Q: The site on this DUF2695 domain-containing protein from Micrococcaceae mixes exposed hydrocarbon with acidic and basic side chains. How does a helical minibinder of 87 residues cover the greasy patches without stranding charges away from water?

Target: MEEYTVTELEDALKVVKQLLPPRYECLACYLNRMLASRNCNGLKWCTTYRDLRAPRATAMERKFPDLGGYCDCEVLANIFHINDALWSSAEGGSADDAYVPACHKVRLGTIKPCELWLMRSGVQWGGGVFRSATRAS

Starting binder: QRRRRRGRRRSEEELLEELSEALEDAIMFLDYIDYLVERYGGGRAARRRARRIRREILRYLRRNHPRGIRQLIRILRRRGFLPPRRQ

Predicted starting complex, target first:
Amino acid sequence: MEEYTVTELEDALKVVKQLLPPRYECLACYLNRMLASRNCNGLKWCTTYRDLRAPRATAMERKFPDLGGYCDCEVLANIFHINDALWSSAEGGSADDAYVPACHKVRLGTIKPCELWLMRSGVQWGGGVFRSATRAS
Amino acid sequence: QRRRRRGRRRSEEELLEELSEALEDAIMFLDYIDYLVERYGGGRAARRRARRIRREILRYLRRNHPRGIRQLIRILRRRGFLPPRRQ
Repeated sequence: MEEYTVTELEDALKVVKQLLPPRYECLACYLNRMLASRNCNGLKWCTTYRDLRAPRATAMERKFPDLGGYCDCEVLANIFHINDALWSSAEGGSADDAYVPACHKVRLGTIKPCELWLMRSGVQWGGGVFRSATRAS
Repeated sequence: QRRRRRGRRRSEEELLEELSEALEDAIMFLDYIDYLVERYGGGRAARRRARRIRREILRYLRRNHPRGIRQLIRILRRRGFLPPRRQ
């Protein structure tokens, strides 16, 4: 049964152009880019990314709160941590500039971040260890 | 999380991945066509031709990725980016 019209497909493409993570963009870079101009509203961008790029990551909504991520901004702030060595201003730019390096990319099907981000490990309250999520999977 | 079997029908992830490649190409081509029309003073006939090309690309996507598009629209509706299905 056909569940959409050509007009709905056109509308979907306009939305996708605005929302689709580029292929191989990691979740953390996607959140950083989307939240730069959009409001945080629960796990809206995390679930959008997951549904589009990593549909098998079905435990995300359960695991992220345990790591301190109850919404997209908390996921970006508490689960992902900038890998400072890779974010240094390369050109001696102003200290006030918001330099964001290009995503180092991940394979499709994962919600783990690229090398630009360290990821909180463990679900222990009182602290976590941030470490690279790349290369291990 | 390793692949375990071969020859099964395609998974949701596989459908979305295949569609995603086609969508990125289609969007880039449509943006380029729109850029050319705006940049080089497309007349009414050129704009009409551009709209026809757009529709042909949409029909191509529907023919070649029917399940992926259906799944994409379902995702966009579920996440509130498109209105719910009518009827």

A: It starts with helices 2 and 3 against the target's Tyr4, Leu9 and neighbouring nonpolar residues, while acidic helix 1 faces the target's Arg23, Arg53 and Arg56. All structures and binding effects here come from computation, not measurement.

Q: In binder helix 1, Ser20 hydrogen-bonds to target Arg53, and Leu23 grazes target Leu13 and Val16. How does S20P+L23I look for binding?

A: Very poor; predicted binding deteriorates sharply. Ile23 rests on target Leu13, but Pro20 loses the hydrogen bond. Proline lacks the backbone NH that a helix needs, so distortion is plausible, though either replacement could contribute.

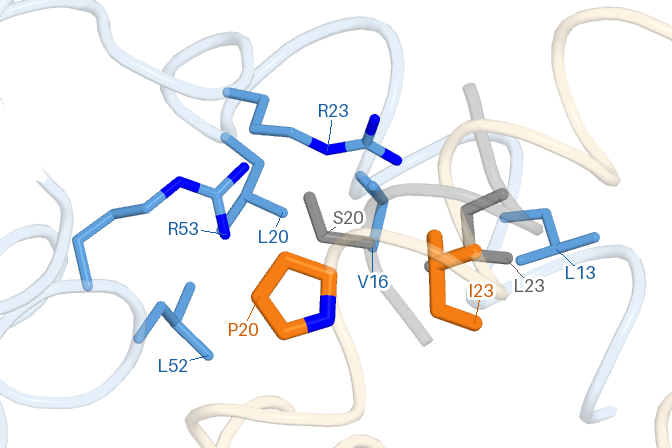
S20P+L23I near target Leu13, Arg23 and Arg53, with old side chains gray, new ones orange and target residues blue. The close-ups each come from a single predicted structure, whose polar contacts are dashed; the discussion ignores those that don't recur across predictions.

Q: Binder Arg79, in helix 3, touches target Thr47 and pairs with Asp51, close to like-charged Arg50. The binder's loop residue Leu82 covers target Asp11 and Ala12. How does R79T+L82W compare with the running best?

A: It probably underperforms by a wide margin. Thr79 only brushes the target, while Trp82 lies against target Glu8 and Ala12. The lost salt bridge or the added bulk could be responsible.

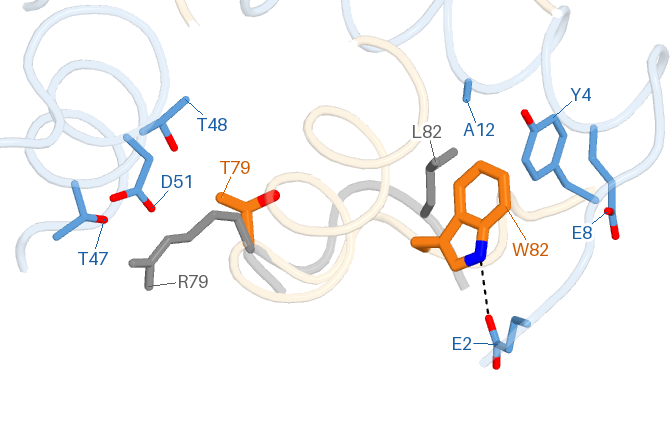
R79T+L82W near target Glu8, Ala12 and Asp51.

Q: In binder helix 3, Arg74 has no steady partner, and Leu76 sits on target Ala12 and Val15. Is R74Y+L76M beneficial, detrimental or neutral?

A: Strongly detrimental, by prediction. Tyr74 finds no partner either, and Met76 shifts to target Val15 and Val16. Flexible methionine may fit less snugly than branched leucine, but its effect is not isolated.

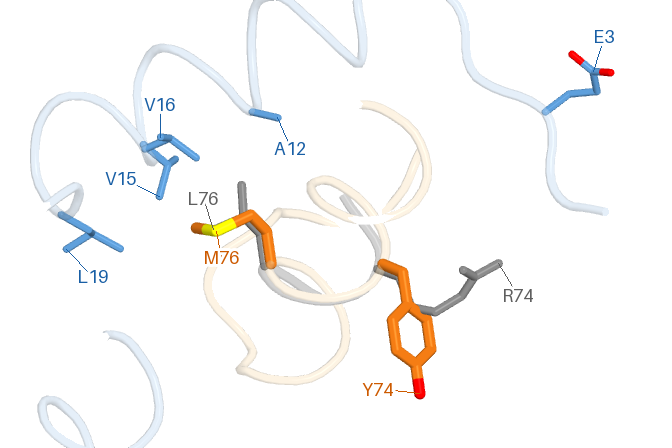
R74Y+L76M near target Ala12, Val15 and Val16.

Q: Binder Glu17, in helix 1, touches target Leu108, and binder Leu82 covers target Asp11 and Ala12. How would E17Q+L82E change engagement?

A: Predicted engagement weakens greatly, and the mutant has no reliable placement on the target. Removing an acid from the helix facing the target's arginines could hurt, as could adding one beside target Asp11.

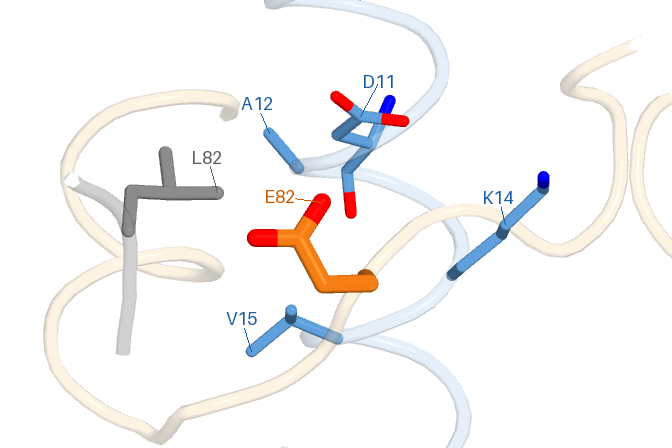
L82E overlaid on the earlier pose, near target Asp11 and Ala12.

Q: Binder Glu24, in helix 1, forms salt bridges with target Arg23 and Arg53, and hydrogen-bonds to the backbone of that Arg23. Does E24M improve predicted binding?

A: No, predicted binding declines steeply. Met24 merely skims target Val16. Methionine offers neither charge nor good hydrogen bonding, so it probably suits this polar patch poorly.

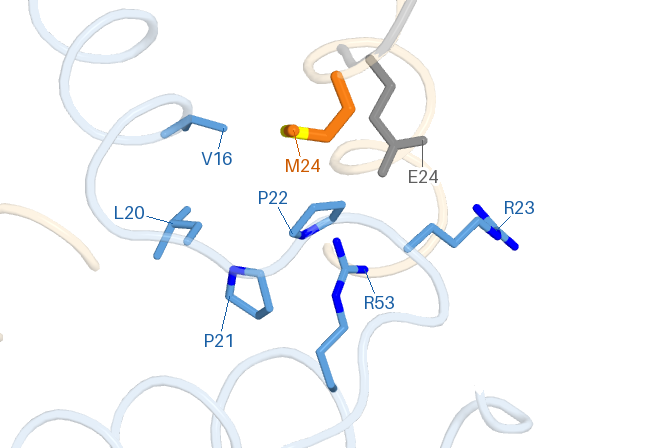
E24M near target Val16, Arg23 and Arg53.

Q: In binder helix 1, Glu13 touches target Pro55 and pairs with Arg56, while Glu17 touches target Leu108. Is E13D+E17K expected to bind less well than the running best?

A: Yes, it is predicted to bind much less well. Neither new side chain holds a contact, and binder Ser20 and Glu24 lose hydrogen bonds. Aspartate may fall short, or the target's arginines may repel lysine. The starting design remains the running best.

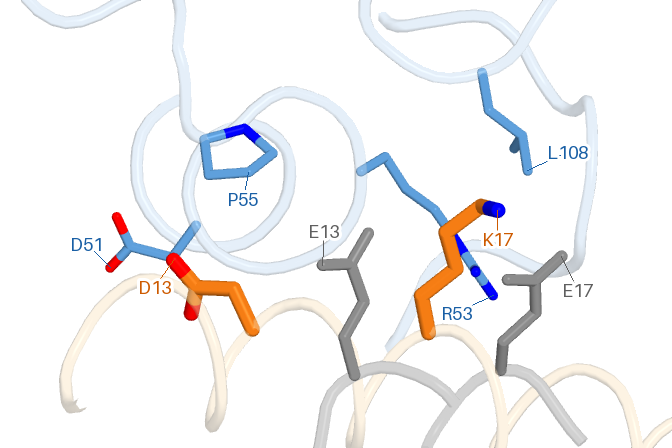
E13D+E17K near target Arg53, Pro55 and Leu108.

Q: With binder Glu17 still against target Leu108, how does E17D look on its own?

A: Promising: predicted binding improves, and this mutant becomes the running best. Asp17 keeps that contact and forms a salt bridge with target Arg23, although binder Glu24 loses its own bridge there. The shorter side chain may position its charge better in this setting.

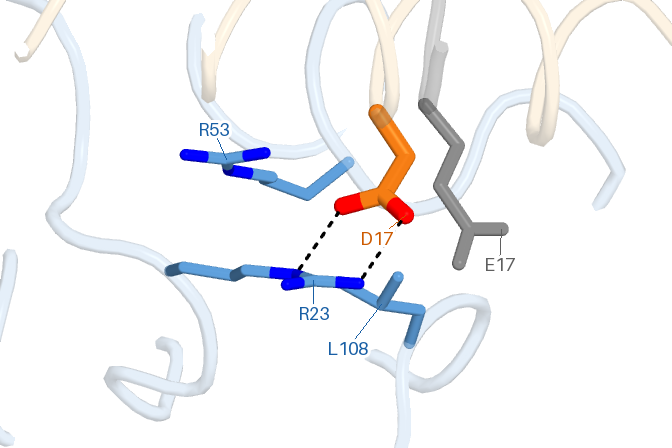
E17D near target Arg23 and Leu108.

Q: Binder Arg62, in helix 2, pairs with target Glu2 and lies against Tyr4 and Leu9. How does R62K compare with the running best?

A: It probably matches it, and is not carried forward. Lys62 keeps only the contact with target Tyr4, suggesting that the salt bridge adds little. Exposed ion pairs often gain little over contact with water.

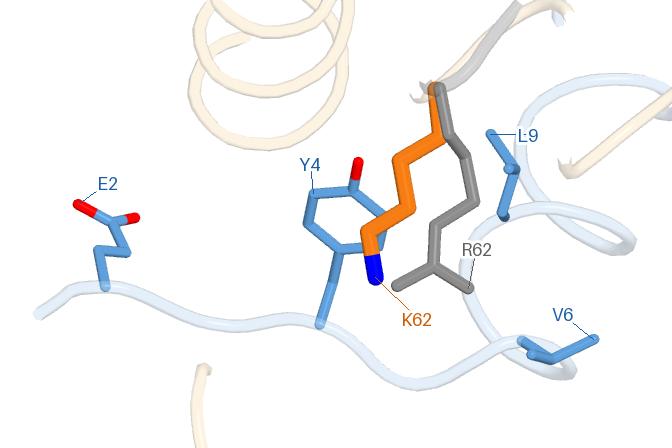
R62K near target Glu2, Tyr4 and Leu9.

Q: In binder helix 3, Ile69 touches target Tyr4 and Leu9, and Ile73 also meets that tyrosine. Which label fits I69Y+I73M: beneficial, detrimental or neutral?

A: Severely detrimental in the prediction, which yields no dependable bound arrangement. A large ring and a longer chain may crowd a patch that suits compact branched residues, though the two effects cannot be separated.

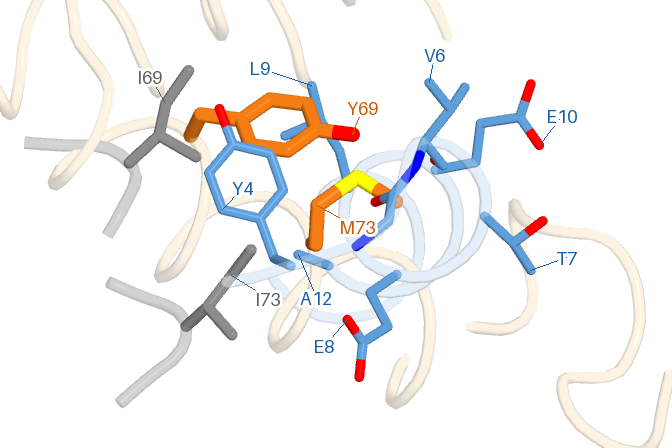
I69Y+I73M overlaid on the earlier pose, near target Tyr4 and Leu9.

Q: Binder Phe81, in the loop after helix 3, nestles among target Val15, Leu19, Lys44, Trp45 and Thr48. How would F81Y change engagement?

A: It weakens predicted engagement. Tyr81 retains only target Val15 and Leu19, and binder Asp17 loses its salt bridge. The added hydroxyl may keep the ring from seating as before.

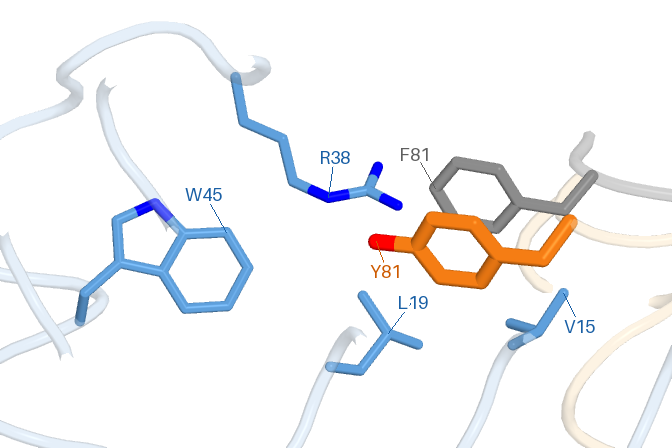
F81Y near target Val15, Leu19 and Trp45.

Q: Binder Leu61, in helix 2, touches target Leu13, and binder Phe81 occupies that same hollow. Is predicted binding improved with L61I+F81E?

A: No, predicted binding is on a par, so the running best stands. The binder shifts, with Ile61 meeting target Leu9. Glu81 touches target Val15 and Leu19 and pairs with Arg38. These new contacts may offset the missing ring, so an aromatic residue does not appear essential here.

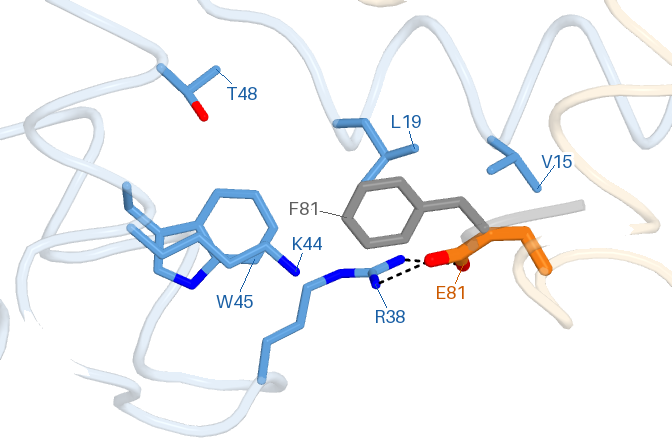
F81E near target Val15, Leu19 and Arg38.

Q: Binder Ser20 now touches target Leu20 as well as hydrogen-bonding to Arg53. Binder Ile69 rests on target Tyr4 and Leu9. Is S20W+I69V expected to bind less well than the running best?

A: No; it is predicted to bind better, and both replacements join the running best. Trp20 spreads across target Val16, Leu20, Arg23 and Leu52 and hydrogen-bonds to the backbone of Pro21. Val69 keeps isoleucine's partners, and binder Asp17 gains a hydrogen bond to target Tyr24. The indole probably covers surface that serine left open, but neither replacement is tested alone.

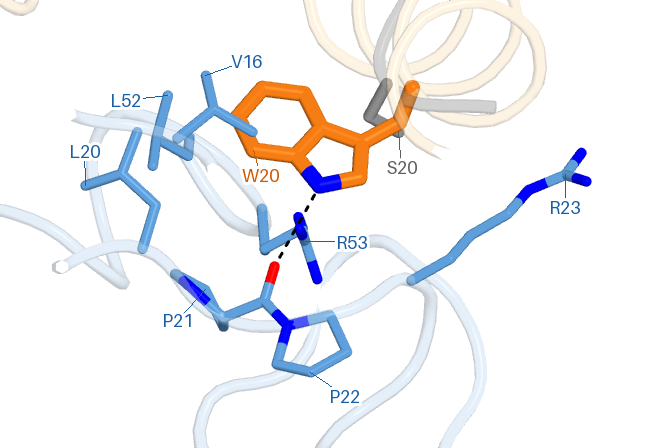
S20W near target Val16, Leu20, Pro21, Arg23 and Leu52.

Q: Binder Glu24 now lies against target Arg23 and hydrogen-bonds to its backbone. How does E24F look for binding?

A: Very poor; modelled binding falls a long way. Phe24 still touches the arginine but cannot make the hydrogen bond, and binder Asp17 loses target Tyr24. As with methionine, a nonpolar side chain seems ill suited here.

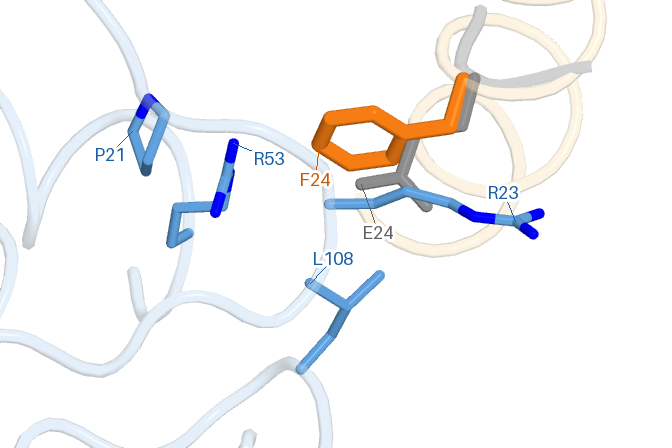
E24F near target Pro21, Arg23 and Arg53.

Q: In the current binder, Arg62 touches target Tyr4 and Leu9 without a salt bridge. How does R62K compare in this setting?

A: It probably matches the running best again, and arginine stays. Lys62 keeps target Tyr4 and loses Leu9. Either long, basic side chain seems able to lie against the ring.

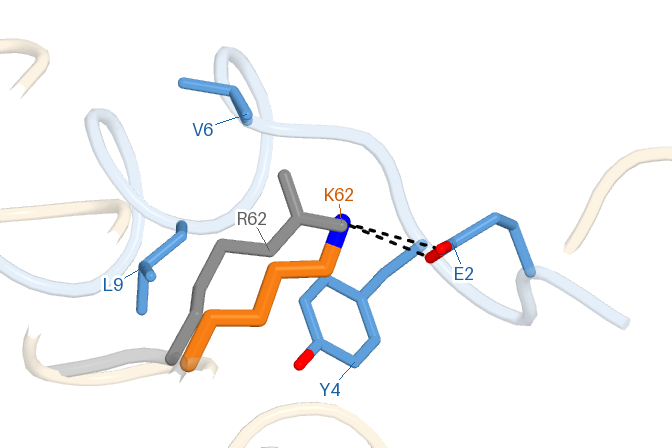
R62K near target Tyr4 and Leu9.

Q: In binder helix 1, Glu12 just reaches target Pro55, and Leu30 grazes target Leu13. Is E12K+L30N beneficial, detrimental or neutral?

A: Highly detrimental, as computed, with no trustworthy docking position. Such faint contacts do not explain it. Reversing a charge near target Arg56 might matter, or asparagine might destabilize the helix.

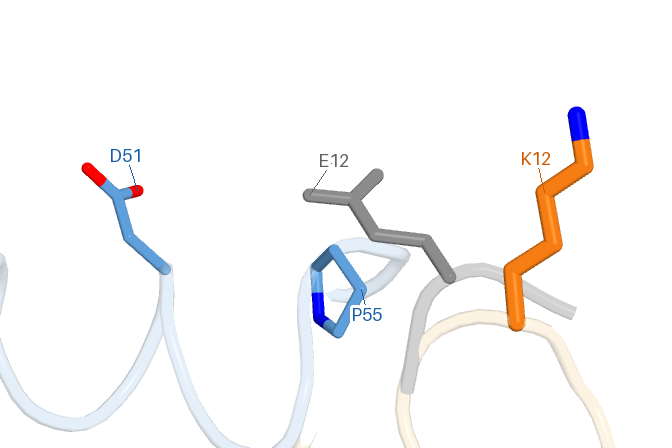
E12K overlaid on the earlier pose, near target Asp51 and Pro55.

Q: Binder Asp17 pairs with target Arg23, hydrogen-bonds to Tyr24 and touches Leu108. Binder Arg78, in helix 3, pairs with target Asp51. How would D17E+R78A change engagement?

A: It leaves predicted engagement about the same, and neither replacement is kept. Both salt bridges go, but Glu17 holds target Tyr24 and Leu108, and binder Glu12 gains a bridge to target Arg56. Aspartate's earlier advantage may depend on its surroundings, or the changes may offset each other.

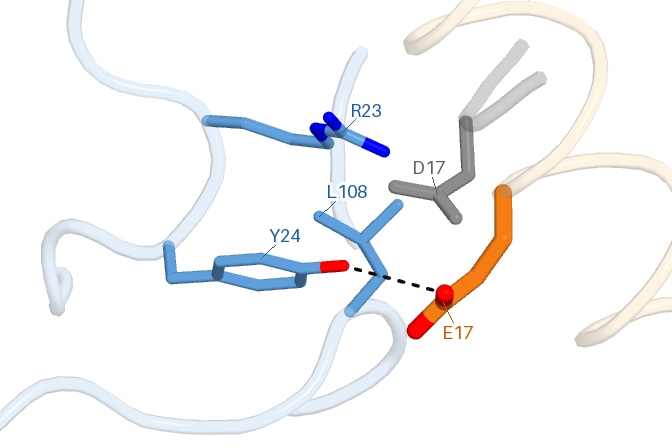
D17E near target Arg23, Tyr24 and Leu108.

Q: Binder Arg10, in the loop before helix 1, has no steady target contact. Does R10M improve predicted binding?

A: No, predicted binding declines. Met10 has no partner either, while binder Asp17 and Trp20 lose their hydrogen bonds to target Tyr24 and Pro21. The effect appears indirect, and local contacts do not explain it.

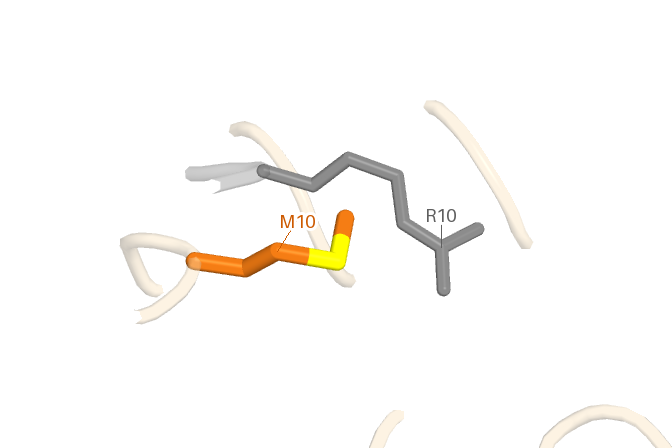
R10M, with no target residue close enough to be drawn.

Q: In binder helix 1, Glu21 forms a salt bridge with target Arg23, and Phe29 has no steady target contact. Is E21P+F29D expected to bind less well than the running best?

A: No; it is predicted to bind better, making this the running best. Pro21 touches target Arg23, while Asp29 has no partner. Binder Asp17 gains a backbone hydrogen bond to that arginine, though binder Trp20 and Glu24 lose their hydrogen bonds to the target. Proline may reshape the helix and free a backbone carbonyl, but Asp29 could also contribute.

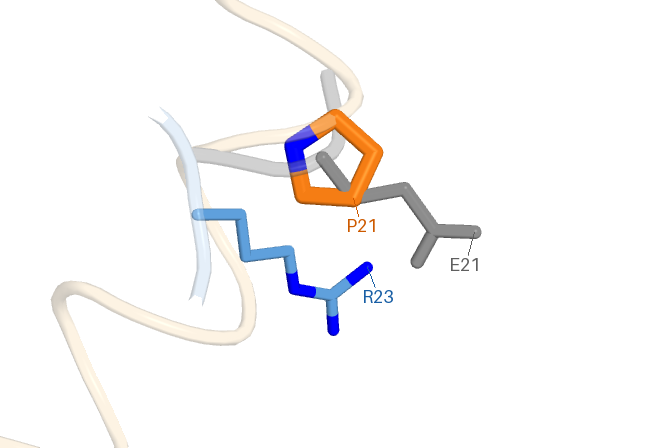
E21P beside target Arg23.

Q: Binder Trp20 now covers target Val16, Leu20 and Arg23, while binder Glu24 only brushes that arginine. How does W20Q+E24Q look for binding?

A: Very poor; predicted binding drops heavily. Gln20 keeps only target Arg23, Gln24 has no steady partner, and binder Asp17 loses hydrogen bonds to target Arg23 and Tyr24. Reduced nonpolar coverage is a likely cause, though the lost negative charge may matter too.

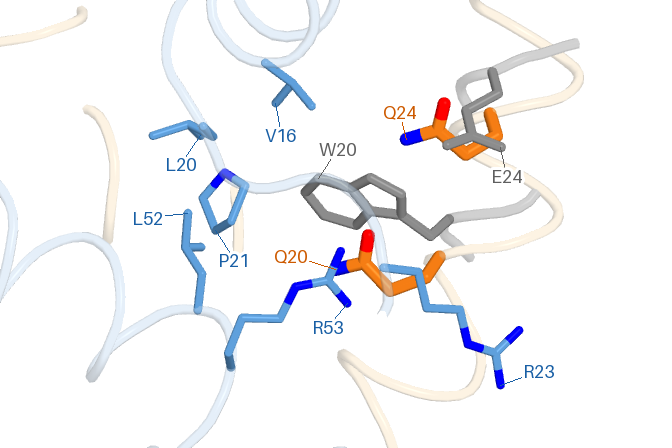
W20Q+E24Q near target Val16, Leu20 and Arg23.

Q: Which design comes out best overall?

A: The one carrying E17D+S20W+E21P+F29D+I69V. It has a confidently modelled interface and is predicted to bind far better than the start.

Final binder: QRRRRRGRRRSEEELLDELWPALEDAIMDLDYIDYLVERYGGGRAARRRARRIRREILRYLRRNHPRGVRQLIRILRRRGFLPPRRQ

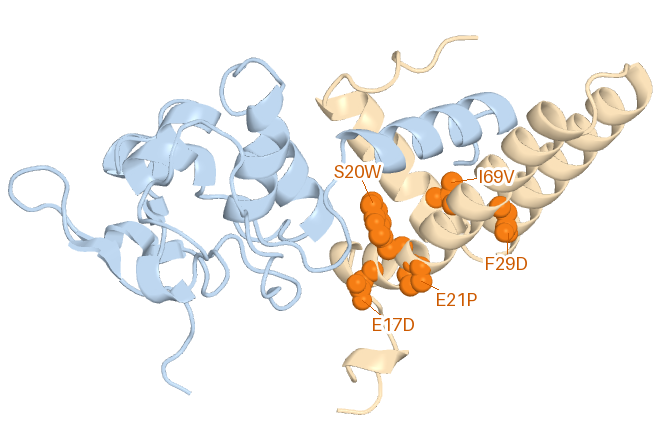
The final complex, with the target pale blue, the binder pale orange and side chains that differ from the start as orange spheres.

Q: What does this target want from a binder?

A: Around target Arg23 and Tyr24, the predictions favor an acid at binder position 17, with tryptophan at 20 reaching target Val16 and Leu20. They favor keeping Glu24, although its final contact is faint. Pro21 with Asp29, and Val69 with Trp20, are supported only as pairs.

Along the target's first helix and Tyr4, the favored design places aliphatic residues at binder positions 23, 27, 58, 61, 69, 73 and 76. Binder Phe81 fills the hollow by target Val15 and Trp45, and binder position 62 accepts arginine or lysine. At the edges, binder Asp31, Arg77 and Arg79 pair with target Lys17, Glu8 and Asp51 respectively, though none is tested alone.

The predictions disfavor methionine or phenylalanine at binder position 24, tyrosine at 81 and methionine at 10. With less certainty, because these come in pairs, they also argue against lysine at 12 or 17, proline or glutamine at 20, extra bulk at 69, and tryptophan or glutamate at 82.